Antibody Fv edits against an Actinomycetota DUF3800 domain-containing protein

Target sequence: MKRLPFTDAFVDESIRGQRYLMACVLVRAHELPTLRSELAELPGPKSSRVHFNAELDGRRAQLLQNFASWPIESFVVMCRRRHGVTEFEARARCLGHIVSALQGRSVERLVIESRQDDLDDERTIRRHRRPEPRLVFEHRRGADEPLLWIADGVAWAAGAGPRWSEHLGDRLAGIVEA

Starting Fv sequence: VH: QVQLQESGPGLVAPSQSLSITCTVSGFSLTTYRVNWVRQPPGKGLEWLGMILGFGITLYNSALKSRLSISKDNSKSQVFLKMNSLHTDDTARYYCARLRKGRLDYWGQGTTVTVSS VL: DIVLTQSPASLSASVGETVTITCRASGNADDNVAWYQQKQGKSPQLLVYYADNLADGVPSRFSGSGSGTQYSLKINSLQPDDFGSYYCQHGYWGTLTFGGGTKLEIK

Predicted complex (target, then binder):
């Protein structure tokens, strides 16, 4: 039985004290329009996006259960900041790991939430990216790309602990240390 | 142009099952949710349930045990099934499209009478 | 689930009058309230969404307001075509709920 491959990845981070976490959400290209439509139903009337830090716990549980019902895969990369490891270095380690994992699976496109340090991300990606298989990347604002809201939620849940990450069921493949 | 049209049996006996088809055009069932709403004669609107883009269903909790909603994306059709009919299930049955918490397009409805 | 209590259940008014219909939610509806008009023999039509946004093509004499648990639909300068039934509805991601309805009749 043949399934179409995952082609697109969406990435966001969560910072929990000395733990730097980056969630990576994998999506098949043909499912993007349906996912965007389902995500567009989630924000409240006065909000343009979903952001897990701003949500109440009952709402967070509902959102995670919704993500768990969708045809996505996710994983989380975590770096512990010890021995003077900076936030920049922790992010670079997580992102480097993600780039390697994506190319290992022939994922074609990586989307990262745009931040102050987008140039640092570009340097990290170029340093770790092999010439083949091809991986392109871009930065998007969270309000402009609803798929990033899934990554926000997965990262938040992984940082919050097993009680929360269990809501994702089989959609969270694991949390790995970089 | 967005359109929804219901087609149902008209008259059904108590204890039997009801099946209604909603045929849609102008939008894809993979990107919009379709809802079922009924209205007994002279009474108000009652939400029955919906089907989401990936086929997950949500139901009115009071009726959940008797309801089944399904769809065929390739035929642009949504189906409502209700089991164990009572005479008070007599109503006009509508399908309607959801957009961000509101039902923006409705079918004309089909009347179903449950009578011996 | 949030229960919507709509009042009054029926209302008589003359052309040119201003009327207000209320919708009380059993818990915070977070402005996720829509209003529908149903003329006799026809399907419902969306009037207002997100508590206070008019749907396309709806005359400005209709307005919605409210927050939390209290919401209202106001109709200024009633026209003959405005008589019929009115329903509030709550729901965002999740299940939907309708109010019991208000029948607006000509006096």
């Amino acid at each position: 039985m043949k399934r179409l491959p995952f082609t697109d990845a969406f990435v966001d981070e969560s910072i929990r004290g000395q733990r730097y976490l980056m969630a990576c959400v994998l999506v098949r290209a043909h499912e993007l329009p349906t996912l965007r439509s389902e995500l567009a139903e989630l924000p409240g009337p006065k909000s343009s996006r979903v952001h897990f830090n701003a949500e109440l716990d009952g709402r967070r549980a509902q959102l995670l259960q919704n993500f768990a019902s969708w045809p996505i895969e996710s994983f989380v990369v975590m770096c512990r900041r010890r021995h003077g490891v900076t936030e920049f270095e922790a992010r670079a380690r997580c992102l480097g790991h993600i780039v390697s994992a994506l190319q290992g699976r022939s994922v074609e496109r990586l989307v990262i939430e745009s931040r102050q340090d987008d140039l640092d991300d570009e340097r990290t990606i170029r340093r770790h990216r092999r010439p083949e298989p091809r991986l392109v990347f871009e930065h998007r604002r969270g309000a402009d790309e609803p798929l990033l809201w899934i990554a926000d939620g997965v990262a938040w849940a992984a940082g919050a602990g097993p009680r929360w990450s269990e809501h994702l069921g089989d959609r969270l493949a694991g949390i790995v240390e970089a | 142009q967005v359109q929804l049209q219901e087609s149902g049996p008209g008259l059904v006996a108590p204890s039997q099952s009801l099946s209604i088809t909603c045929t849609v055009s102008g939008f894809s069932l993979t990107t919009y949710r379709v809802n079922w709403v009924r209205q007994p004669p002279g009474k108000g609107l009652e939400w029955l349930g919906m089907i989401l883009g990936f086929g997950i269903t949500l139901y009115n909790s009071a009726l959940k045990s008797r309801l089944s909603i399904s769809k065929d994306n390739s035929k642009s059709q949504v189906f409502l099934k209700m089991n164990s009919l009572h005479t008070d299930d007599t109503a006009r049955y509508y399908c309607a499209r959801l957009r961000k918490g509101r039902l923006d397009y409705w079918g004309q409805g089909t009347t179903v009478t449950v009578s011996s | 689930d949030i229960v919507l209590t709509q009042s009054p259940a029926s209302l008589s008014a003359s052309v040119g009058e201003t009327v207000t219909i209320t919708c009380r939610a059993s818990g915070n509806a977070d402005d996720n309230v829509a209003w529908y008009q149903q003329k006799q023999g026809k399907s419902p039509q969306l009037l207002v969404y997100y508590a206070d946004n008019l749907a396309d093509g709806v005359p400005s004499r209709f307005s919605g307001s409210g927050s939390g648990t209290q919401y209202s639909l106001k109709i200024n300068s009633l026209q003959p075509d405005d008589f019929g039934s009115y329903y509030c509805q709550h729901g965002y991601w999740g299940t939907l709920t309708f109010g019991g309805g208000t029948k607006l009749e000509i006096k």

The target was a DUF3800 domain-containing protein from Actinomycetota, possibly a single domain of it. The site comprised a helical stretch from Glu31 to Leu42, the following loop through Pro43, Gly44 and Pro45, and a second, largely helical stretch from Leu56 to Pro71. All structures and binding effects were computed rather than measured, and the predictions may be mistaken.

Residues were numbered sequentially along each chain, not by an antibody numbering scheme. Antibody residues are marked heavy or light, and all others belong to the target. Each mutant was compared with the parent sequence, meaning the best design up to that point. The starting Fv could not be placed on the target with confidence.

(1) Heavy p.Ile56Asp, in CDR-H2, was computed to be favorable. Whereas the Ile56 design had no dependable binding mode, the mutant settled into one in which heavy Asp56 hydrogen-bonded to target Ser69. A carboxylate can accept a hydrogen bond from a serine hydroxyl, which isoleucine cannot, so a small polar residue probably suited this edge of the site better. The mutant became the parent sequence.

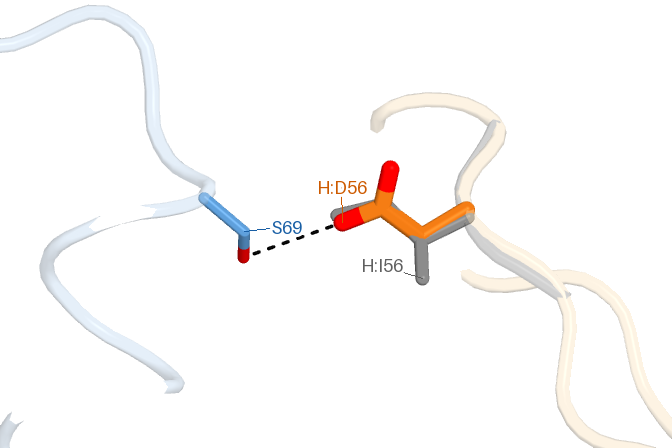
Heavy p.Ile56Asp beside target Ser69, with the old side chain in gray, the new one in orange and target residues in blue. In every panel, a dashed line is a polar contact in that particular model; the description keeps to bonds found in a majority of the models.

(2) Heavy p.Gly101Tyr, in CDR-H3, strongly underperformed in silico. Heavy Gly101 had only grazed target Glu41, yet with tyrosine there the complex could no longer be modelled confidently. Glycine takes up little room and permits backbone angles that other residues resist, and the loop may have needed either property. The edit was discarded.

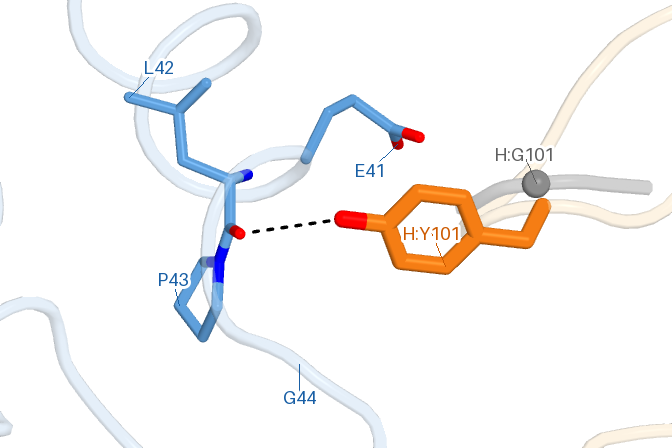
Heavy p.Gly101Tyr with target Glu41, Leu42, Pro43 and Gly44.

(3) Heavy p.Phe54Pro, in CDR-H2, was predicted to diminish binding sharply. Heavy Phe54 had lain against target Glu31, Thr34, Leu35, Glu38, Trp70 and Pro71, spanning both stretches of the site, whereas the proline mutant had no reliable placement. The aromatic ring probably served as an anchor among these nonpolar side chains and the aliphatic parts of their neighbors. Proline lacks that reach and could also have distorted the loop. Phenylalanine was retained.

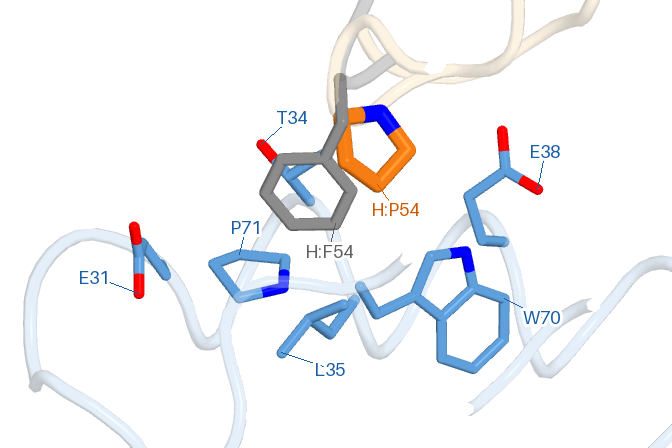
Heavy p.Phe54Pro with target Glu31, Thr34, Leu35, Glu38, Trp70 and Pro71.

(4) For heavy p.Thr31Tyr, in CDR-H1, the predicted effect was negative. Heavy Thr31 had rested on target Pro33 and Ser37; the tyrosine kept Pro33 but exchanged Ser37 for Thr34. The compact threonine may have fitted this exposed helical surface more closely than a long aromatic side chain could. The parent sequence was unchanged.

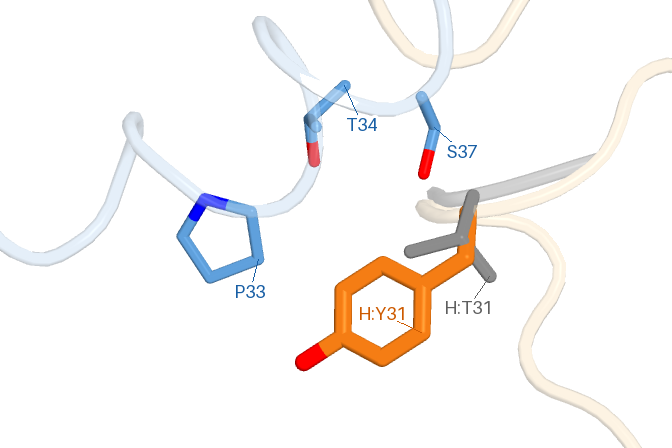
Heavy p.Thr31Tyr with target Pro33, Thr34 and Ser37.

(5) The heavy p.Gly53Leu mutant, altered in CDR-H2, was predicted to bind more tightly. Heavy Gly53 had offered only a backbone hydrogen bond to target Glu38. Leucine preserved that bond and added packing against Thr34, Ser37 and Glu38, apparently filling vacant space along the helix. Elsewhere, heavy Tyr32 replaced heavy Arg33 in packing on target Glu41, and heavy Arg33 gained a hydrogen bond to target Asn66. The backbone hydrogen bond from heavy Thr30 to target Thr34 disappeared, and heavy Asp56 now lay against Ser69 without bonding to it, suggesting that neither bond was indispensable. The edit was carried forward.

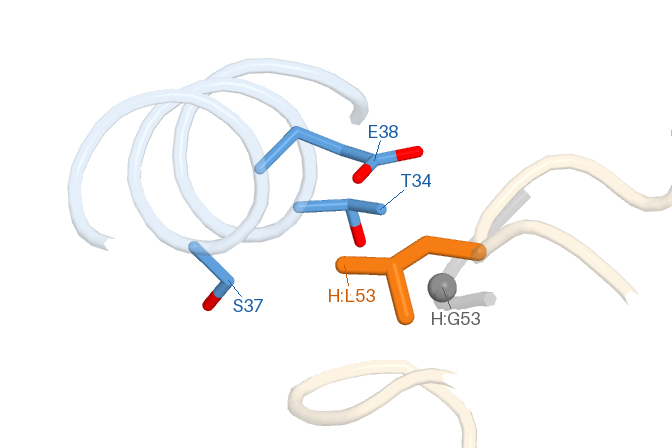
Heavy p.Gly53Leu with target Thr34, Ser37 and Glu38.

(6) Heavy p.Arg99His, in CDR-H3, was computed to be highly unfavorable. Heavy Arg99 had made only marginal contact with target Glu41, but histidine left the antibody without a credible docked position. So faint a contact did not explain the loss. The shorter, mostly neutral histidine may have weakened attraction to the acidic helix or changed the shape of the loop. Arginine was kept.

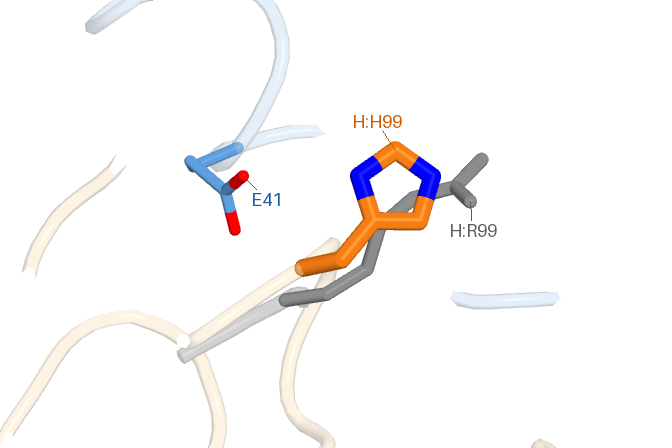
Heavy p.Arg99His with target Glu41.

(7) Heavy p.Leu98Met, also in CDR-H3, was predicted to diminish binding greatly. Heavy Leu98 had scarcely reached target Glu41, and the methionine mutant could not be positioned with confidence. Both residues are hydrophobic and similar in size, so the branched shape of leucine may have mattered for supporting the loop. The edit was not adopted.

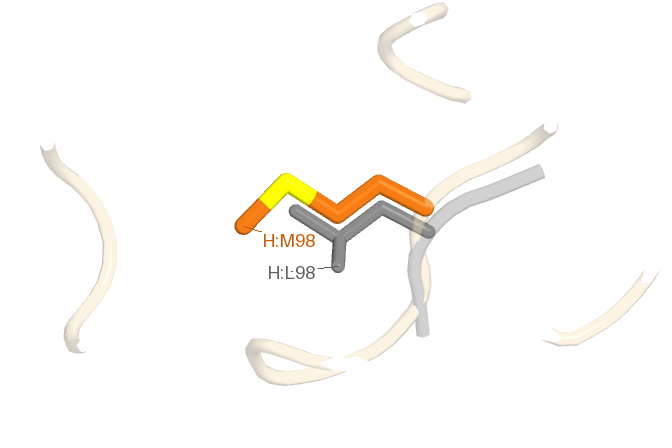
Heavy p.Leu98Met, with no target residue near enough to be drawn.

(8) Heavy p.Leu98Phe underperformed in silico. Like leucine, the phenylalanine merely brushed target Glu41. Heavy Arg99 gained a salt bridge with Glu41, light Asp31 gained one with target Lys46, and light Asp30 packed on target Arg59, while heavy Tyr32 lost its packing on Glu41. The added charge pairs thus brought no net predicted benefit, perhaps because the larger ring shifted the surrounding loops. Leucine stayed in place.

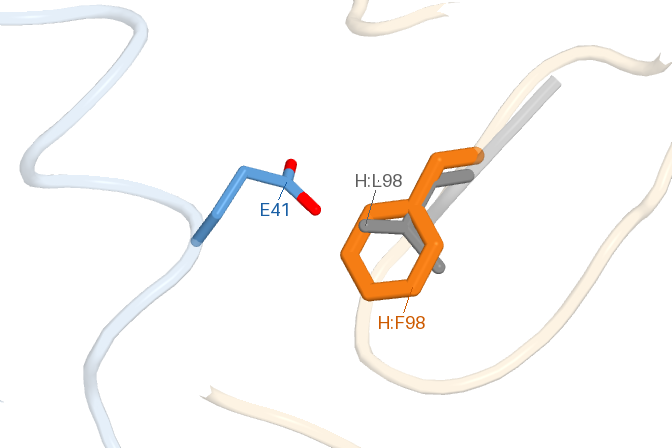
Heavy p.Leu98Phe with target Glu41.

(9) Light p.Trp93Phe, in CDR-L3, was predicted to boost binding. Light Trp93 had packed on target Leu42, Arg59 and Leu63, hydrogen-bonded to the Leu42 backbone, and bonded to Asn66 through its own backbone. Phenylalanine gave up these hydrogen bonds and packed on Leu42, Gln62, Leu63 and Asn66. The salt bridge between light Asp30 and target Arg59 was also lost, as was the packing of light Tyr92 on target Leu42. The smaller ring presumably sat well enough against the leucine patch to outweigh these losses. This mutant became the parent sequence.

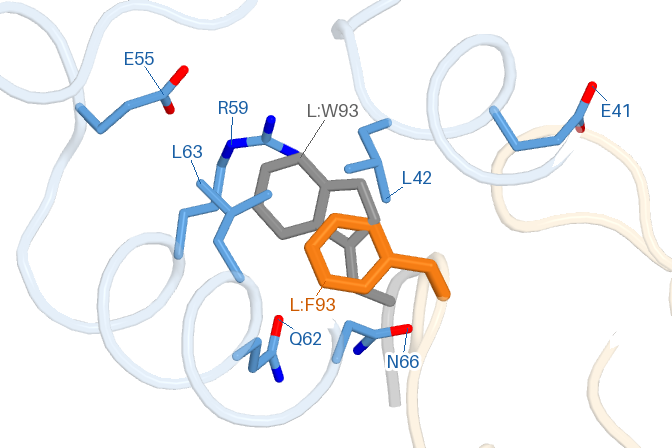
Light p.Trp93Phe with target residues including Leu42, Arg59, Gln62, Leu63 and Asn66.

(10) The predicted effect of heavy p.Leu98Thr was strongly negative. Heavy Leu98 had again been at the very fringe of target Glu41, and threonine yielded no trustworthy complex. Flexible, aromatic and small polar replacements had now all fared worse, consistent with a structural role that depended on the particular size and shape of leucine. The edit was rejected.

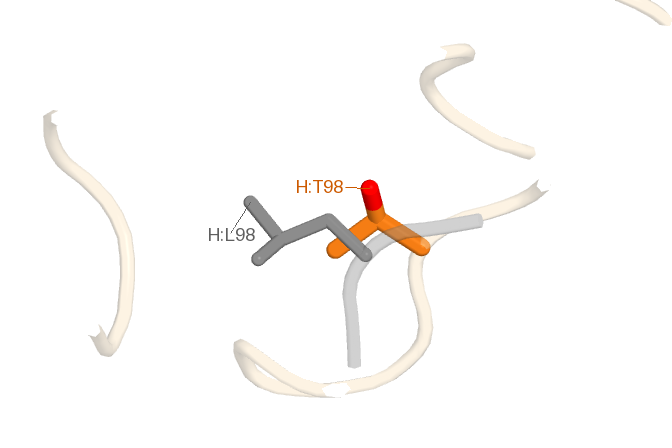
Heavy p.Leu98Thr, with no target residue within drawing range.

(11) Heavy p.Gly101Tyr, applied to the current parent sequence, was computed to be very unfavorable. Heavy Gly101 had no consistent target contact in this background, yet tyrosine once more left the binding mode unresolved. The repeated result pointed to a constraint on space or backbone geometry in CDR-H3 rather than to a lost interaction. Glycine was retained.

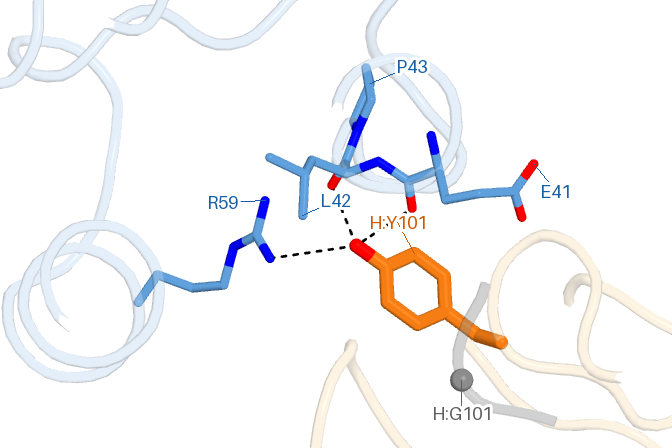
Heavy p.Gly101Tyr with target Glu41, Leu42, Pro43 and Arg59.

(12) The light p.Asp30Tyr mutant, altered in CDR-L1, was predicted to bind more weakly. Both aspartate and tyrosine lay against target Leu56, and heavy Tyr32 lost contact with target Glu41. These contacts gave no clear explanation. A negative charge may have been useful near target Arg59 even without a salt bridge. The parent sequence stood.

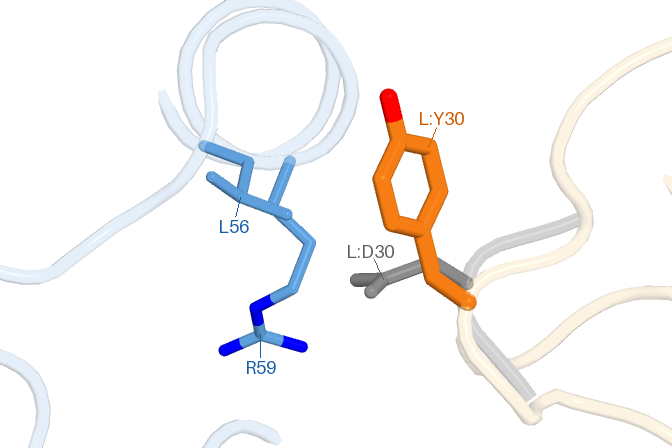
Light p.Asp30Tyr with target Leu56 and Arg59.

(13) Light p.Tyr50Gln, in CDR-L2, left predicted binding essentially unchanged. Glutamine rested on target Pro45 as tyrosine had, suggesting that this contact did not require an aromatic ring. Heavy Tyr32 lost its packing on target Glu41 here too, so that loss alone was unlikely to explain the decline of other mutants. The edit was not carried forward.

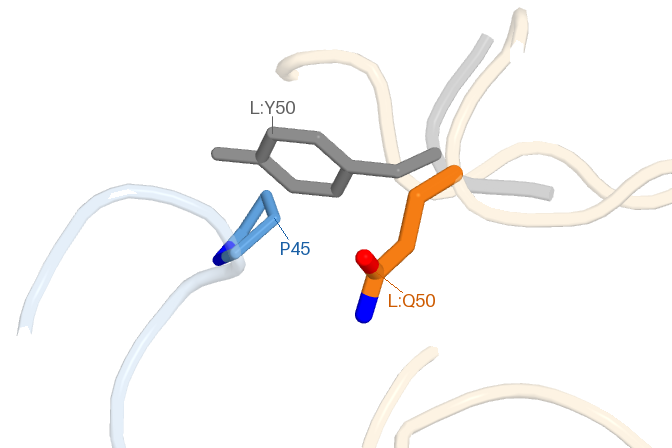
Light p.Tyr50Gln with target Pro45.

(14) Light p.Tyr92Ala, in CDR-L3, underperformed in silico. Light Tyr92 had hydrogen-bonded to the backbone of target Pro43, whereas alanine made no lasting contact. Light Asp31 and light Asn32 moved against target Pro45, light Asp31 formed a salt bridge with target Lys46, and heavy Tyr32 parted from target Glu41. The new contacts apparently did not make up for a side chain long enough to reach and bond to the target loop. Tyrosine was kept.

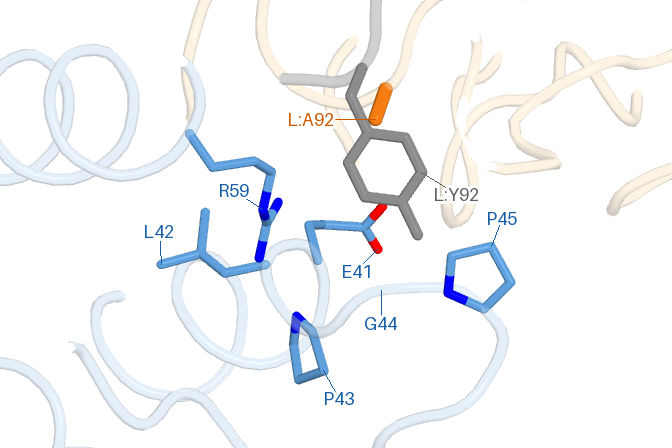
Light p.Tyr92Ala with target Glu41, Leu42, Pro43, Gly44, Pro45 and Arg59.

The best design was mutant 9, which combined heavy p.Ile56Asp + heavy p.Gly53Leu + light p.Trp93Phe. It far outperformed the starting Fv in silico, although confidence in its modelled interface was only moderate.

Final Fv sequence: VH: QVQLQESGPGLVAPSQSLSITCTVSGFSLTTYRVNWVRQPPGKGLEWLGMILLFGDTLYNSALKSRLSISKDNSKSQVFLKMNSLHTDDTARYYCARLRKGRLDYWGQGTTVTVSS VL: DIVLTQSPASLSASVGETVTITCRASGNADDNVAWYQQKQGKSPQLLVYYADNLADGVPSRFSGSGSGTQYSLKINSLQPDDFGSYYCQHGYFGTLTFGGGTKLEIK

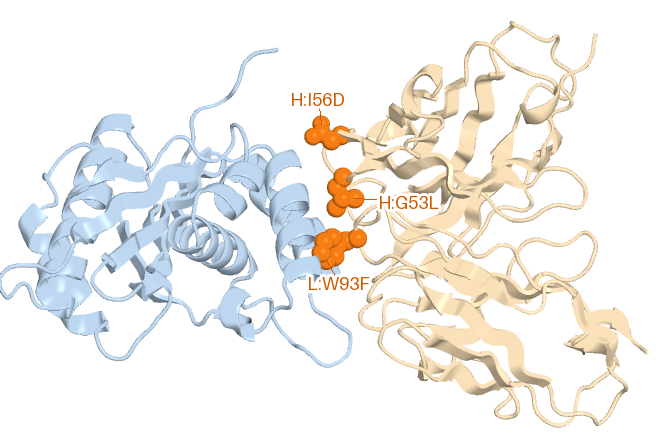
The final complex, with the target in pale blue, the antibody in pale orange and side chains differing from the start as orange spheres.

Overall, the predictions favored well-fitted nonpolar side chains on the target helices, bordered by polar contacts. Heavy position 54 called for an aromatic ring against target Leu35, Trp70 and Pro71, heavy position 53 for leucine along Thr34, Ser37 and Glu38, and light position 93 for phenylalanine rather than tryptophan against Leu42 and Leu63. At the margins, the models preferred aspartate at heavy 56 beside target Ser69, aspartate at light 30 beside Leu56, and tyrosine at light 92 bonding to the Pro43 backbone. Light position 50 accepted either tyrosine or glutamine. Heavy Arg33 formed a salt bridge with target Glu38 and a hydrogen bond to Asn66, while heavy Tyr32 and heavy Lys100 engaged Glu41, but these positions were not varied.

The predictions disfavored proline at heavy 54, bulky tyrosine at heavy 31 or light 30, and truncation of light Tyr92. They also argued for leaving heavy Leu98, Arg99 and Gly101 intact: these CDR-H3 residues made little or no contact with the target, yet every replacement tried was computed to be unfavorable, most of them severely.